Mutations in a helical minibinder against a DUF2190 family protein

An isoleucine offers a branched, nonpolar side chain at a site otherwise made largely of glycine, alanine and threonine. It lies in one of two neighboring loop segments of the target, a DUF2190 family protein from Alphaproteobacteria. Every structure and binding outcome here comes from computation, and nothing has been measured.

Target sequence: MRNYVQHGNIVDLTAPLAGVVSGEGFLTGDLFGVAATDASAGQKVSTYLEGVFNLPKVTGAGLIEGQKVFWDATAKKVTASDTGNTLIGHAVETAAAAAVSVAVRLAR

Starting binder, 82 residues: SRERRYYRMLQRYMRAGNRLYRIFEAAVAKGDLRTIRATLRKMRRLVATIESNPEVPASFKKEARATLEVMEGMAKAAFEAA

This is the structural model for those sequences.
Amino acid sequence: MRNYVQHGNIVDLTAPLAGVVSGEGFLTGDLFGVAATDASAGQKVSTYLEGVFNLPKVTGAGLIEGQKVFWDATAKKVTASDTGNTLIGHAVETAAAAAVSVAVRLAR
Amino acid sequence: SRERRYYRMLQRYMRAGNRLYRIFEAAVAKGDLRTIRATLRKMRRLVATIESNPEVPASFKKEARATLEVMEGMAKAAFEAA
């Protein structure tokens, strides 16, 4: 296939202006991924677009296993509210309101 | 169906707990001891209801109890600071 480039489960994206650390979720426009390594602003960073990751969660946003979850780019945390936030996948566990993290399967 | 009713039940419990937690968290931030006590009492009743319901899975009950334990700790700290 002449137009194939790569599998697409990991892509190189430009790190955000604040930079990124390994394991951190971030947005490139509407594309959410998890950084494989640290990177300074403007550098390319290998970014996971698929998989299950423990991500920080806003308190008060209890989630049921299988529930759609969204990324609050200001807080850099998973939330239950779609308002002003980007869909990033589904919770693969129930997380209490008090929980500060949750396992998320990345999907669109 | 049974599956849809089951999921709606869990959603109702989770939404109730989320609302109480958010009110409680705001009350702790403001030092509003009356609201801290009131929301804590309500959460205790909700968690007891959840734990007594045989249709609720153990993992959900564990998370409900864990939330209450966090709230109890936060309330104790708020009362000692007052």

The binder's first helix runs along the target loop from T59 to I64, and its third helix meets the target loop from T94 to A98. The small side chains of both loops leave their backbone accessible. A script chooses the mutations, which are all in the binder. Each mutant is made from and compared with the template, the best design up to that point.

Mutant 1 carries Y to G at position 21 and R to M at position 22. The predicted effect on binding is strongly unfavorable, and no reliable complex emerges. In the template, Y21 lies across both loops, against target T59, G60, A97 and A98, while R22 hydrogen-bonds to the backbone of target G60. Glycine removes the ring and methionine cannot donate that bond, so either loss could be responsible.

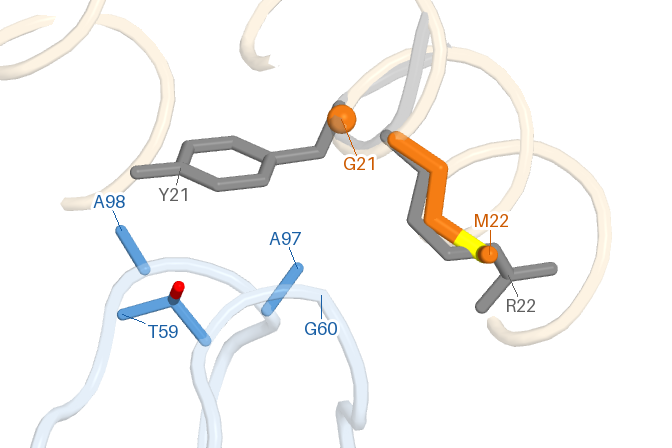
Y to G at position 21 and R to M at position 22, laid onto the template's pose near target T59, G60, A97 and A98, with old side chains gray, new ones orange and target residues blue. In every panel, a dashed line is a polar contact in that particular model; the description keeps to bonds found in a majority of the models.

Mutant 2 has M to Q at position 14, E to Q at position 25 and V to T at position 70. Relative to the template it is modelled as far worse. Its placement is uncertain. M14 normally rests on target G62 and I64, V70 on target A98, and E25 hydrogen-bonds to target T59. Making two nonpolar contacts polar is a plausible cost, although E25 also loses its charge.

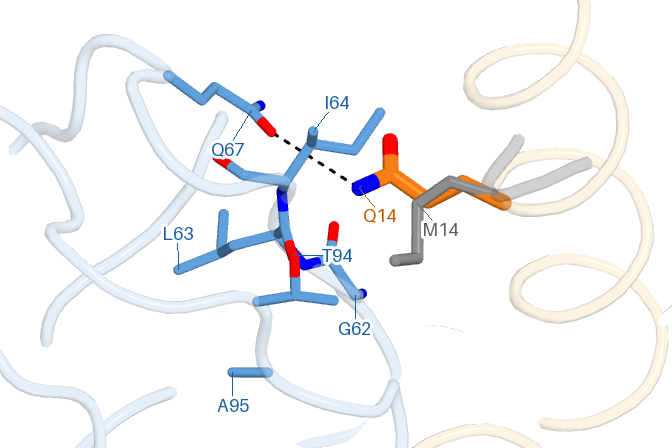
M to Q at position 14, near target G62, L63 and I64.

Mutant 3, with E to D at position 51 and E to V at position 63, wins on predicted affinity and becomes the template. Position 51, in the second helix, makes no steady target contact with either residue. V63 still lies against target T94 and A96 but gives up the glutamate's hydrogen bond to the A96 backbone. A nonpolar side chain may suit this patch, though the contacts do not clearly explain the gain.

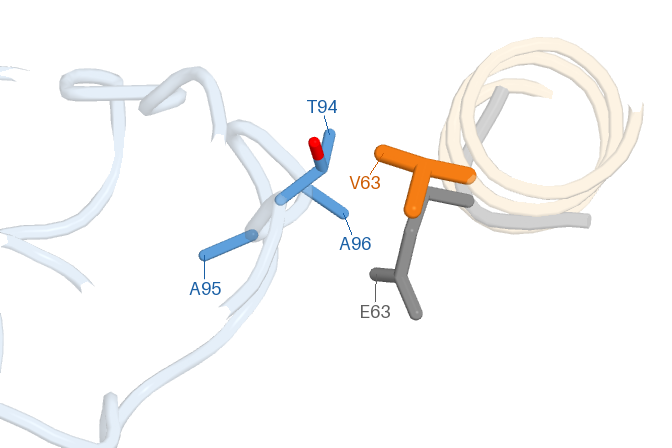
E to V at position 63, beside target T94, A95 and A96.

Mutant 4 combines M to I at position 14, N to L at position 18 and R to D at position 22. Predicted binding moves sharply downward, with no dependable pose. N18 hydrogen-bonds to the backbone of target G62, which a leucine side chain cannot do. Aspartate is shorter than R22 and opposite in charge, so it probably cannot replace the bond to target G60.

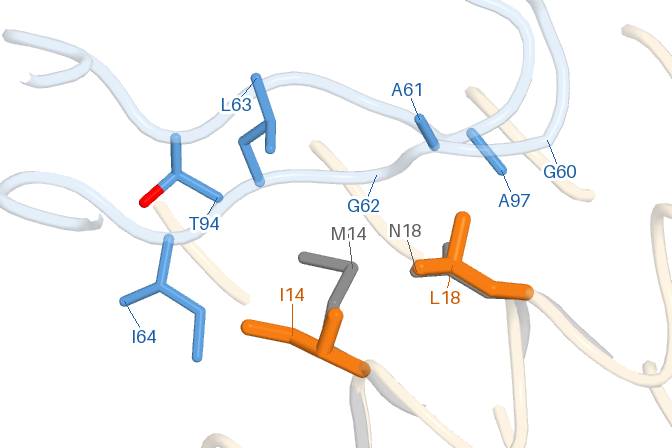
M to I at position 14 and N to L at position 18, laid onto the template's pose near target G60, G62 and I64.

Mutant 5 makes V to E at position 63 and G to A at position 73. The computed effect is unfavorable for binding. E63 regains its bond to the backbone of target A96 and T67 settles against target A98, while M14 loses target L63. Position 73 stays off the target. Restoring a hydrogen bond thus does not guarantee an improvement, and the result is consistent with a preference for valine in this template.

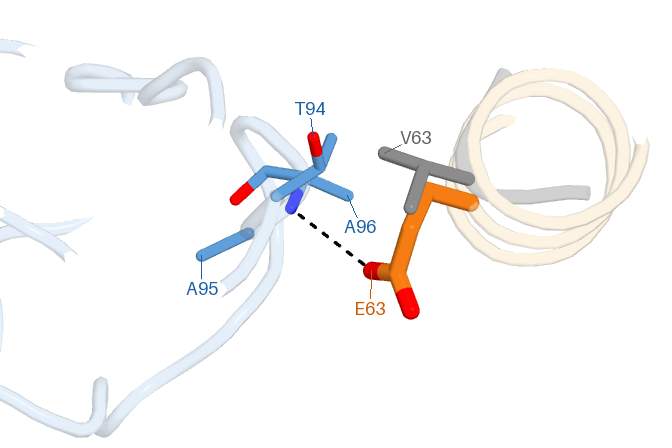
V to E at position 63, beside target T94, A95 and A96.

Mutant 6 has Q to F at position 11, N to L at position 18 and E to K at position 25. It compares very poorly with the template in predicted binding and finds no settled position. Phenylalanine adds bulk where Q11 meets target I64, leucine removes the amide that binds target G62, and lysine reverses the charge beside target T59. These costs cannot be separated.

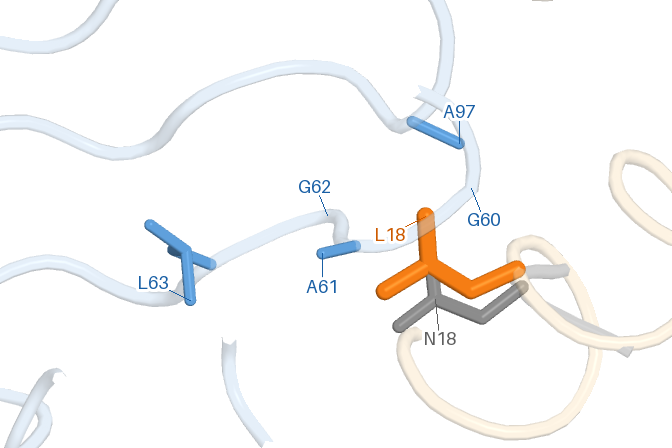
N to L at position 18, laid onto the template's pose near target G60, A61 and G62.

Mutant 7, with Y to F at position 21 and E to H at position 25, loses heavily on predicted affinity. F21 keeps the ring's contacts with target G60, A97 and A98, but H25 does not reproduce the bond to target T59. Although L10 picks up target I64, M14 loses target L63, N18 packs less against target G62, and R22 loses its bond to target G60. E25 may steady this stretch of helix, but the missing tyrosine hydroxyl could also matter.

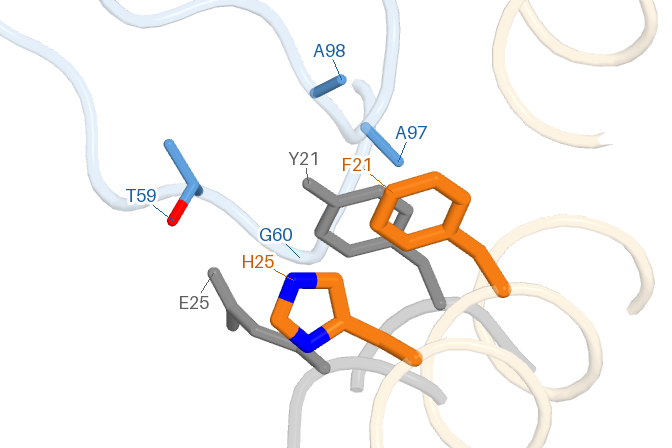
Y to F at position 21 and E to H at position 25, near target T59, G60, A97 and A98.

Mutant 8 introduces Y to A at position 7, E to P at position 25 and F to M at position 60. The modelled direction for binding is steeply downward. M60 preserves the phenylalanine's contact with target I64, and V63 gains target A95. However, positions 7 and 11 lose target I64, position 25 loses target T59, and M14 and N18 lose some packing. Proline may also distort the first helix.

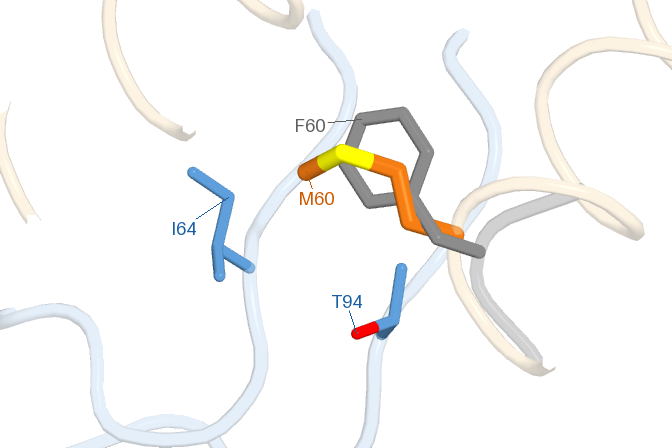
F to M at position 60, near target I64 and T94.

Mutant 9 carries M to Q at position 14, R to E at position 22 and F to S at position 60. These are predicted to be highly unfavorable for binding, and the complex is poorly defined. M14 and F60 both cover target I64, so polar replacements probably weaken that patch from two sides. Glutamate also lacks the donor groups that R22 offers target G60.

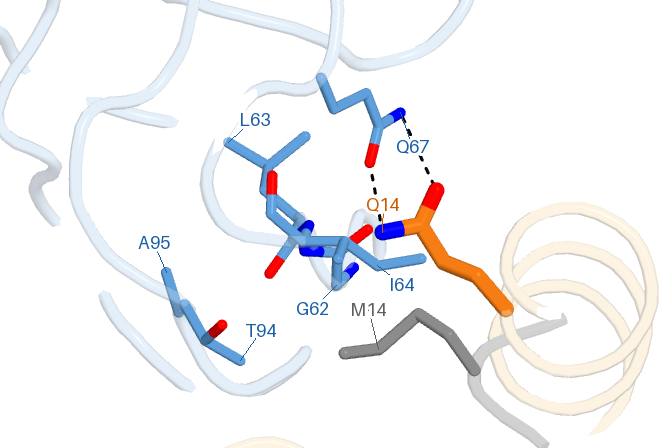
M to Q at position 14, near target G62, I64 and T94.

Mutant 10 has N to L at position 18, Y to M at position 21 and R to I at position 22. Its computed binding is much worse than the template's, with no credible pose. The side chains that bond to target G60 and G62 become hydrocarbons, and the ring between the loops is gone. Nonpolar surface seems a poor substitute for hydrogen bonds to exposed backbone.

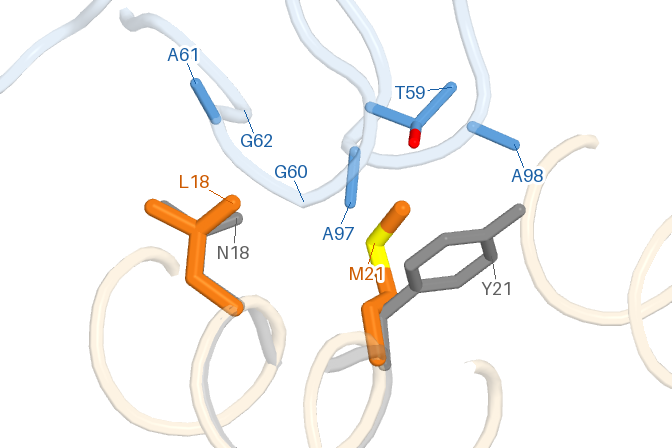
N to L at position 18 and Y to M at position 21, laid onto the template's pose near target G60, G62, A97 and A98.

Mutant 11, with M to Q at position 14 and R to H at position 22, loses by a wide margin on predicted affinity. It cannot be placed reliably. Glutamine is about as long as methionine but less suited to target L63 and I64. Histidine can donate a hydrogen bond, yet may be too short to reach target G60.

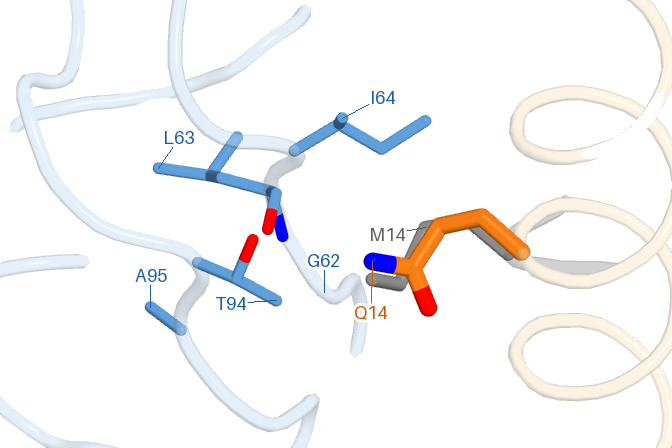
M to Q at position 14, beside target G62, L63 and I64.

Mutant 12 makes Y to K at position 21, T to Y at position 67 and V to N at position 70. Expected binding falls sharply, and the pose is unresolved. All three positions face target A98, which T67 only grazes. A charge, a bulky ring and a polar amide may each fit badly against this alanine-rich loop.

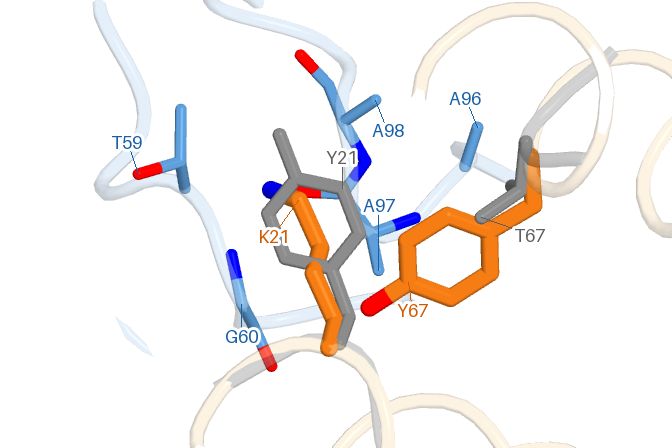
Y to K at position 21 and T to Y at position 67, laid onto the template's pose near target G60, A96, A97 and A98.

Mutant 13 pairs M to I at position 14 with N to L at position 18. The modelled effect on binding is very unfavorable, again without a trustworthy pose. This is mutant 4 with R22 retained, so the pair is damaging enough by itself. The lost bond to target G62 is a likely cause, though branched isoleucine may also fit target I64 less well than flexible methionine.

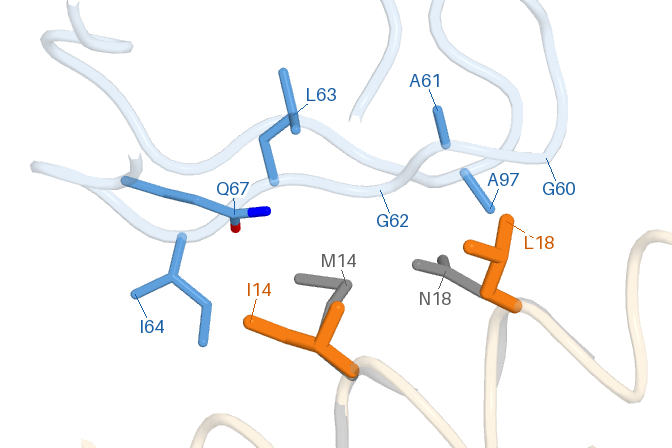
N to L at position 18 and M to I at position 14, laid onto the template's pose near target G62, L63 and I64.

Mutant 14 has G to Q at position 17, V to E at position 63 and A to L at position 66. It is predicted to bind better than the template and replaces it. Q17 brushes target A97 and L66 reaches target A96, where the smaller residues made no steady contact. E63 lies along target T94 to A96 and bonds to the A96 backbone. T67 gains hydrogen bonds to the backbone of target A97 and A98, and L10 gains target I64, while M14 and N18 lose packing on target L63 and G62, respectively. Because glutamate also returns in the weaker mutant 5, the benefit probably depends on Q17, L66 or both.

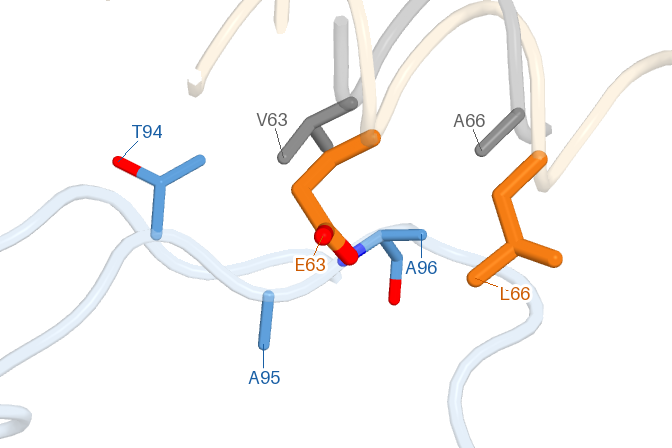
V to E at position 63 and A to L at position 66, beside target T94, A95 and A96.

Mutant 15 combines Y to R at position 7, D to N at position 32 and G to A at position 73. It roughly ties with the template on predicted affinity and is not retained. R7 gives up the tyrosine's contact with target I64, and positions 32 and 73 remain off the target. That contact appears dispensable, perhaps because other side chains still cover I64.

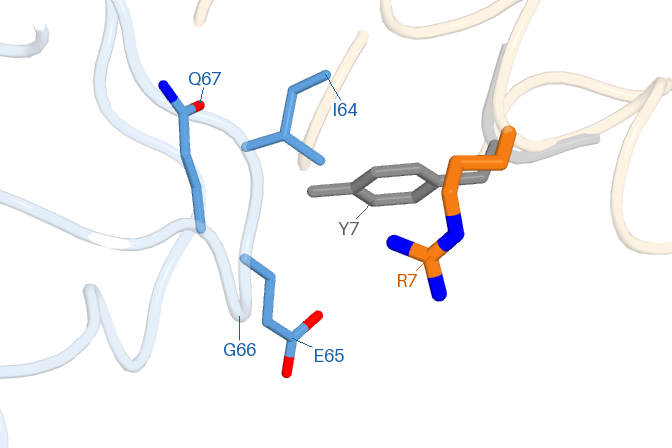
Y to R at position 7, near target I64 and E65.

Mutant 16 carries Q to E at position 11, R to S at position 22 and F to I at position 60. Computed binding heads steeply downward, leaving no convincing complex. Glutamate places a charge by target I64, and serine is probably too short to bond to target G60. F60 only skims target I64 and T94 here, though it could also support the binder's fold.

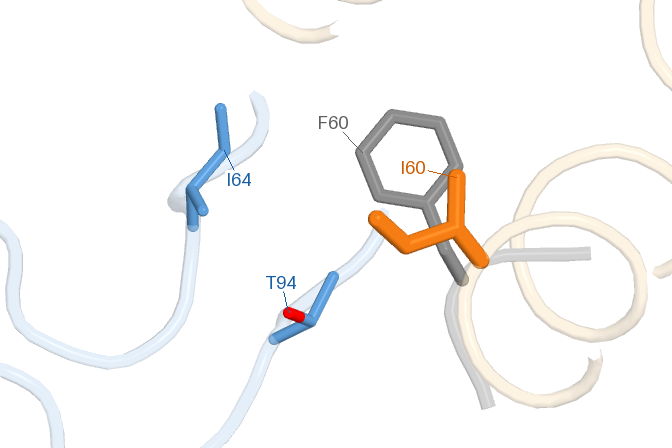
F to I at position 60, near target I64 and T94.

Mutant 17 has Q to S at position 11 and F to W at position 60. The predicted effect is severely unfavorable for binding, and the binder's location is uncertain. Serine offers target I64 less surface than glutamine, while tryptophan may crowd it. R22 is unchanged, so mutations around I64 appear sufficient to upset the interface.

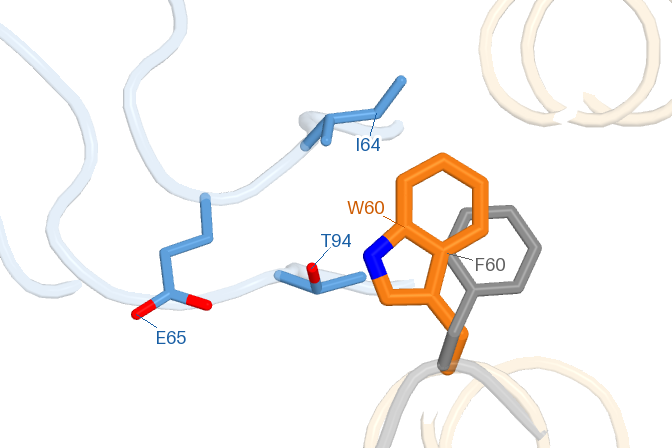
F to W at position 60, laid onto the template's pose near target I64, E65 and T94.

Mutant 18 introduces Q to E at position 11, E to F at position 63 and T to M at position 67. It is modelled as far worse than the template, with no well-defined pose. Neither phenylalanine nor methionine can supply the hydrogen bonds to the backbone of target A96 to A98. Since valine is accepted at position 63 in mutant 3, added bulk, the loss of T67 or the charge by target I64 may matter more than losing glutamate.

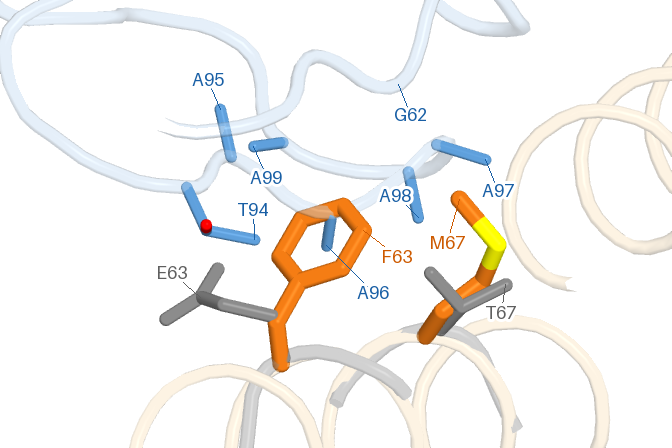
E to F at position 63 and T to M at position 67, laid onto the template's pose near target T94 to A98.

Mutant 19, with Y to R at position 7 and A to E at position 29, is about level with the template on predicted affinity and is not retained. R7 trades packing on target I64 for a hydrogen bond to the backbone of target E65, and position 29 stays off the target. Mutant 15 fares similarly without this bond, so it seems to add little.

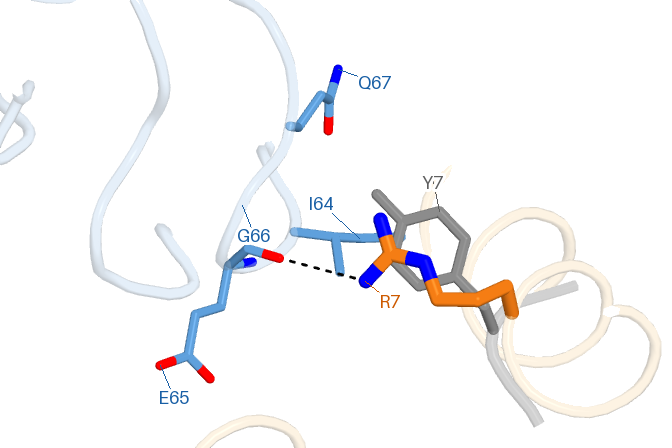
Y to R at position 7, beside target I64, E65, G66 and Q67.

The best design overall is mutant 14, which has a confidently modelled interface and is predicted to bind far better than the starting binder. It retains G to Q at position 17, E to D at position 51 and A to L at position 66, with position 63 back at its original glutamate.

Final binder: SRERRYYRMLQRYMRAQNRLYRIFEAAVAKGDLRTIRATLRKMRRLVATIDSNPEVPASFKKEARLTLEVMEGMAKAAFEAA

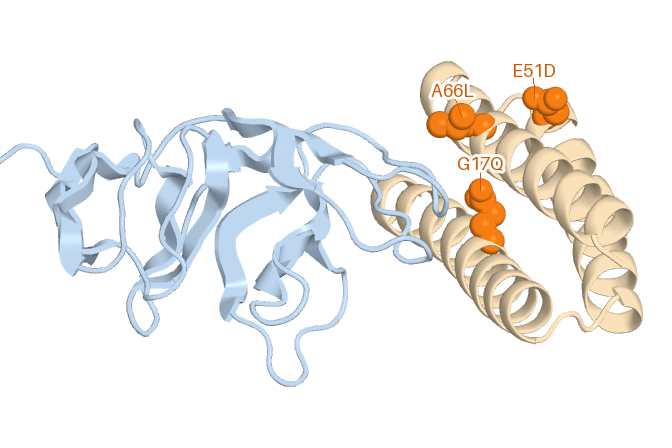
The final complex, with the target pale blue, the binder pale orange and side chains that differ from the start as orange spheres.

For this target, the predictions favor a binder that covers the isoleucine and hydrogen-bonds to both loops. Binder L10, Q11 and M14 cover target I64, with flexible, nonpolar methionine preferred at position 14 and phenylalanine nearby at position 60. Position 7 accepts tyrosine or arginine. Along the same loop, the favored set is an amide at position 18 for the target G62 backbone, a long donor at position 22 for the target G60 backbone, and glutamate at position 25 for target T59. Tyrosine at position 21 bridges the loops.

Against target T94 to A98, the predictions favor nonpolar L66 and V70, a small hydroxyl-bearing residue at position 67, and E63 in the company of Q17 and L66. They disfavor replacing the hydrogen-bonding residues of the first helix with nonpolar or oppositely charged ones, making positions 14 and 70 polar, and putting aromatic rings at positions 63 and 67. Every mutant changes several residues, so these position-by-position preferences remain inferences.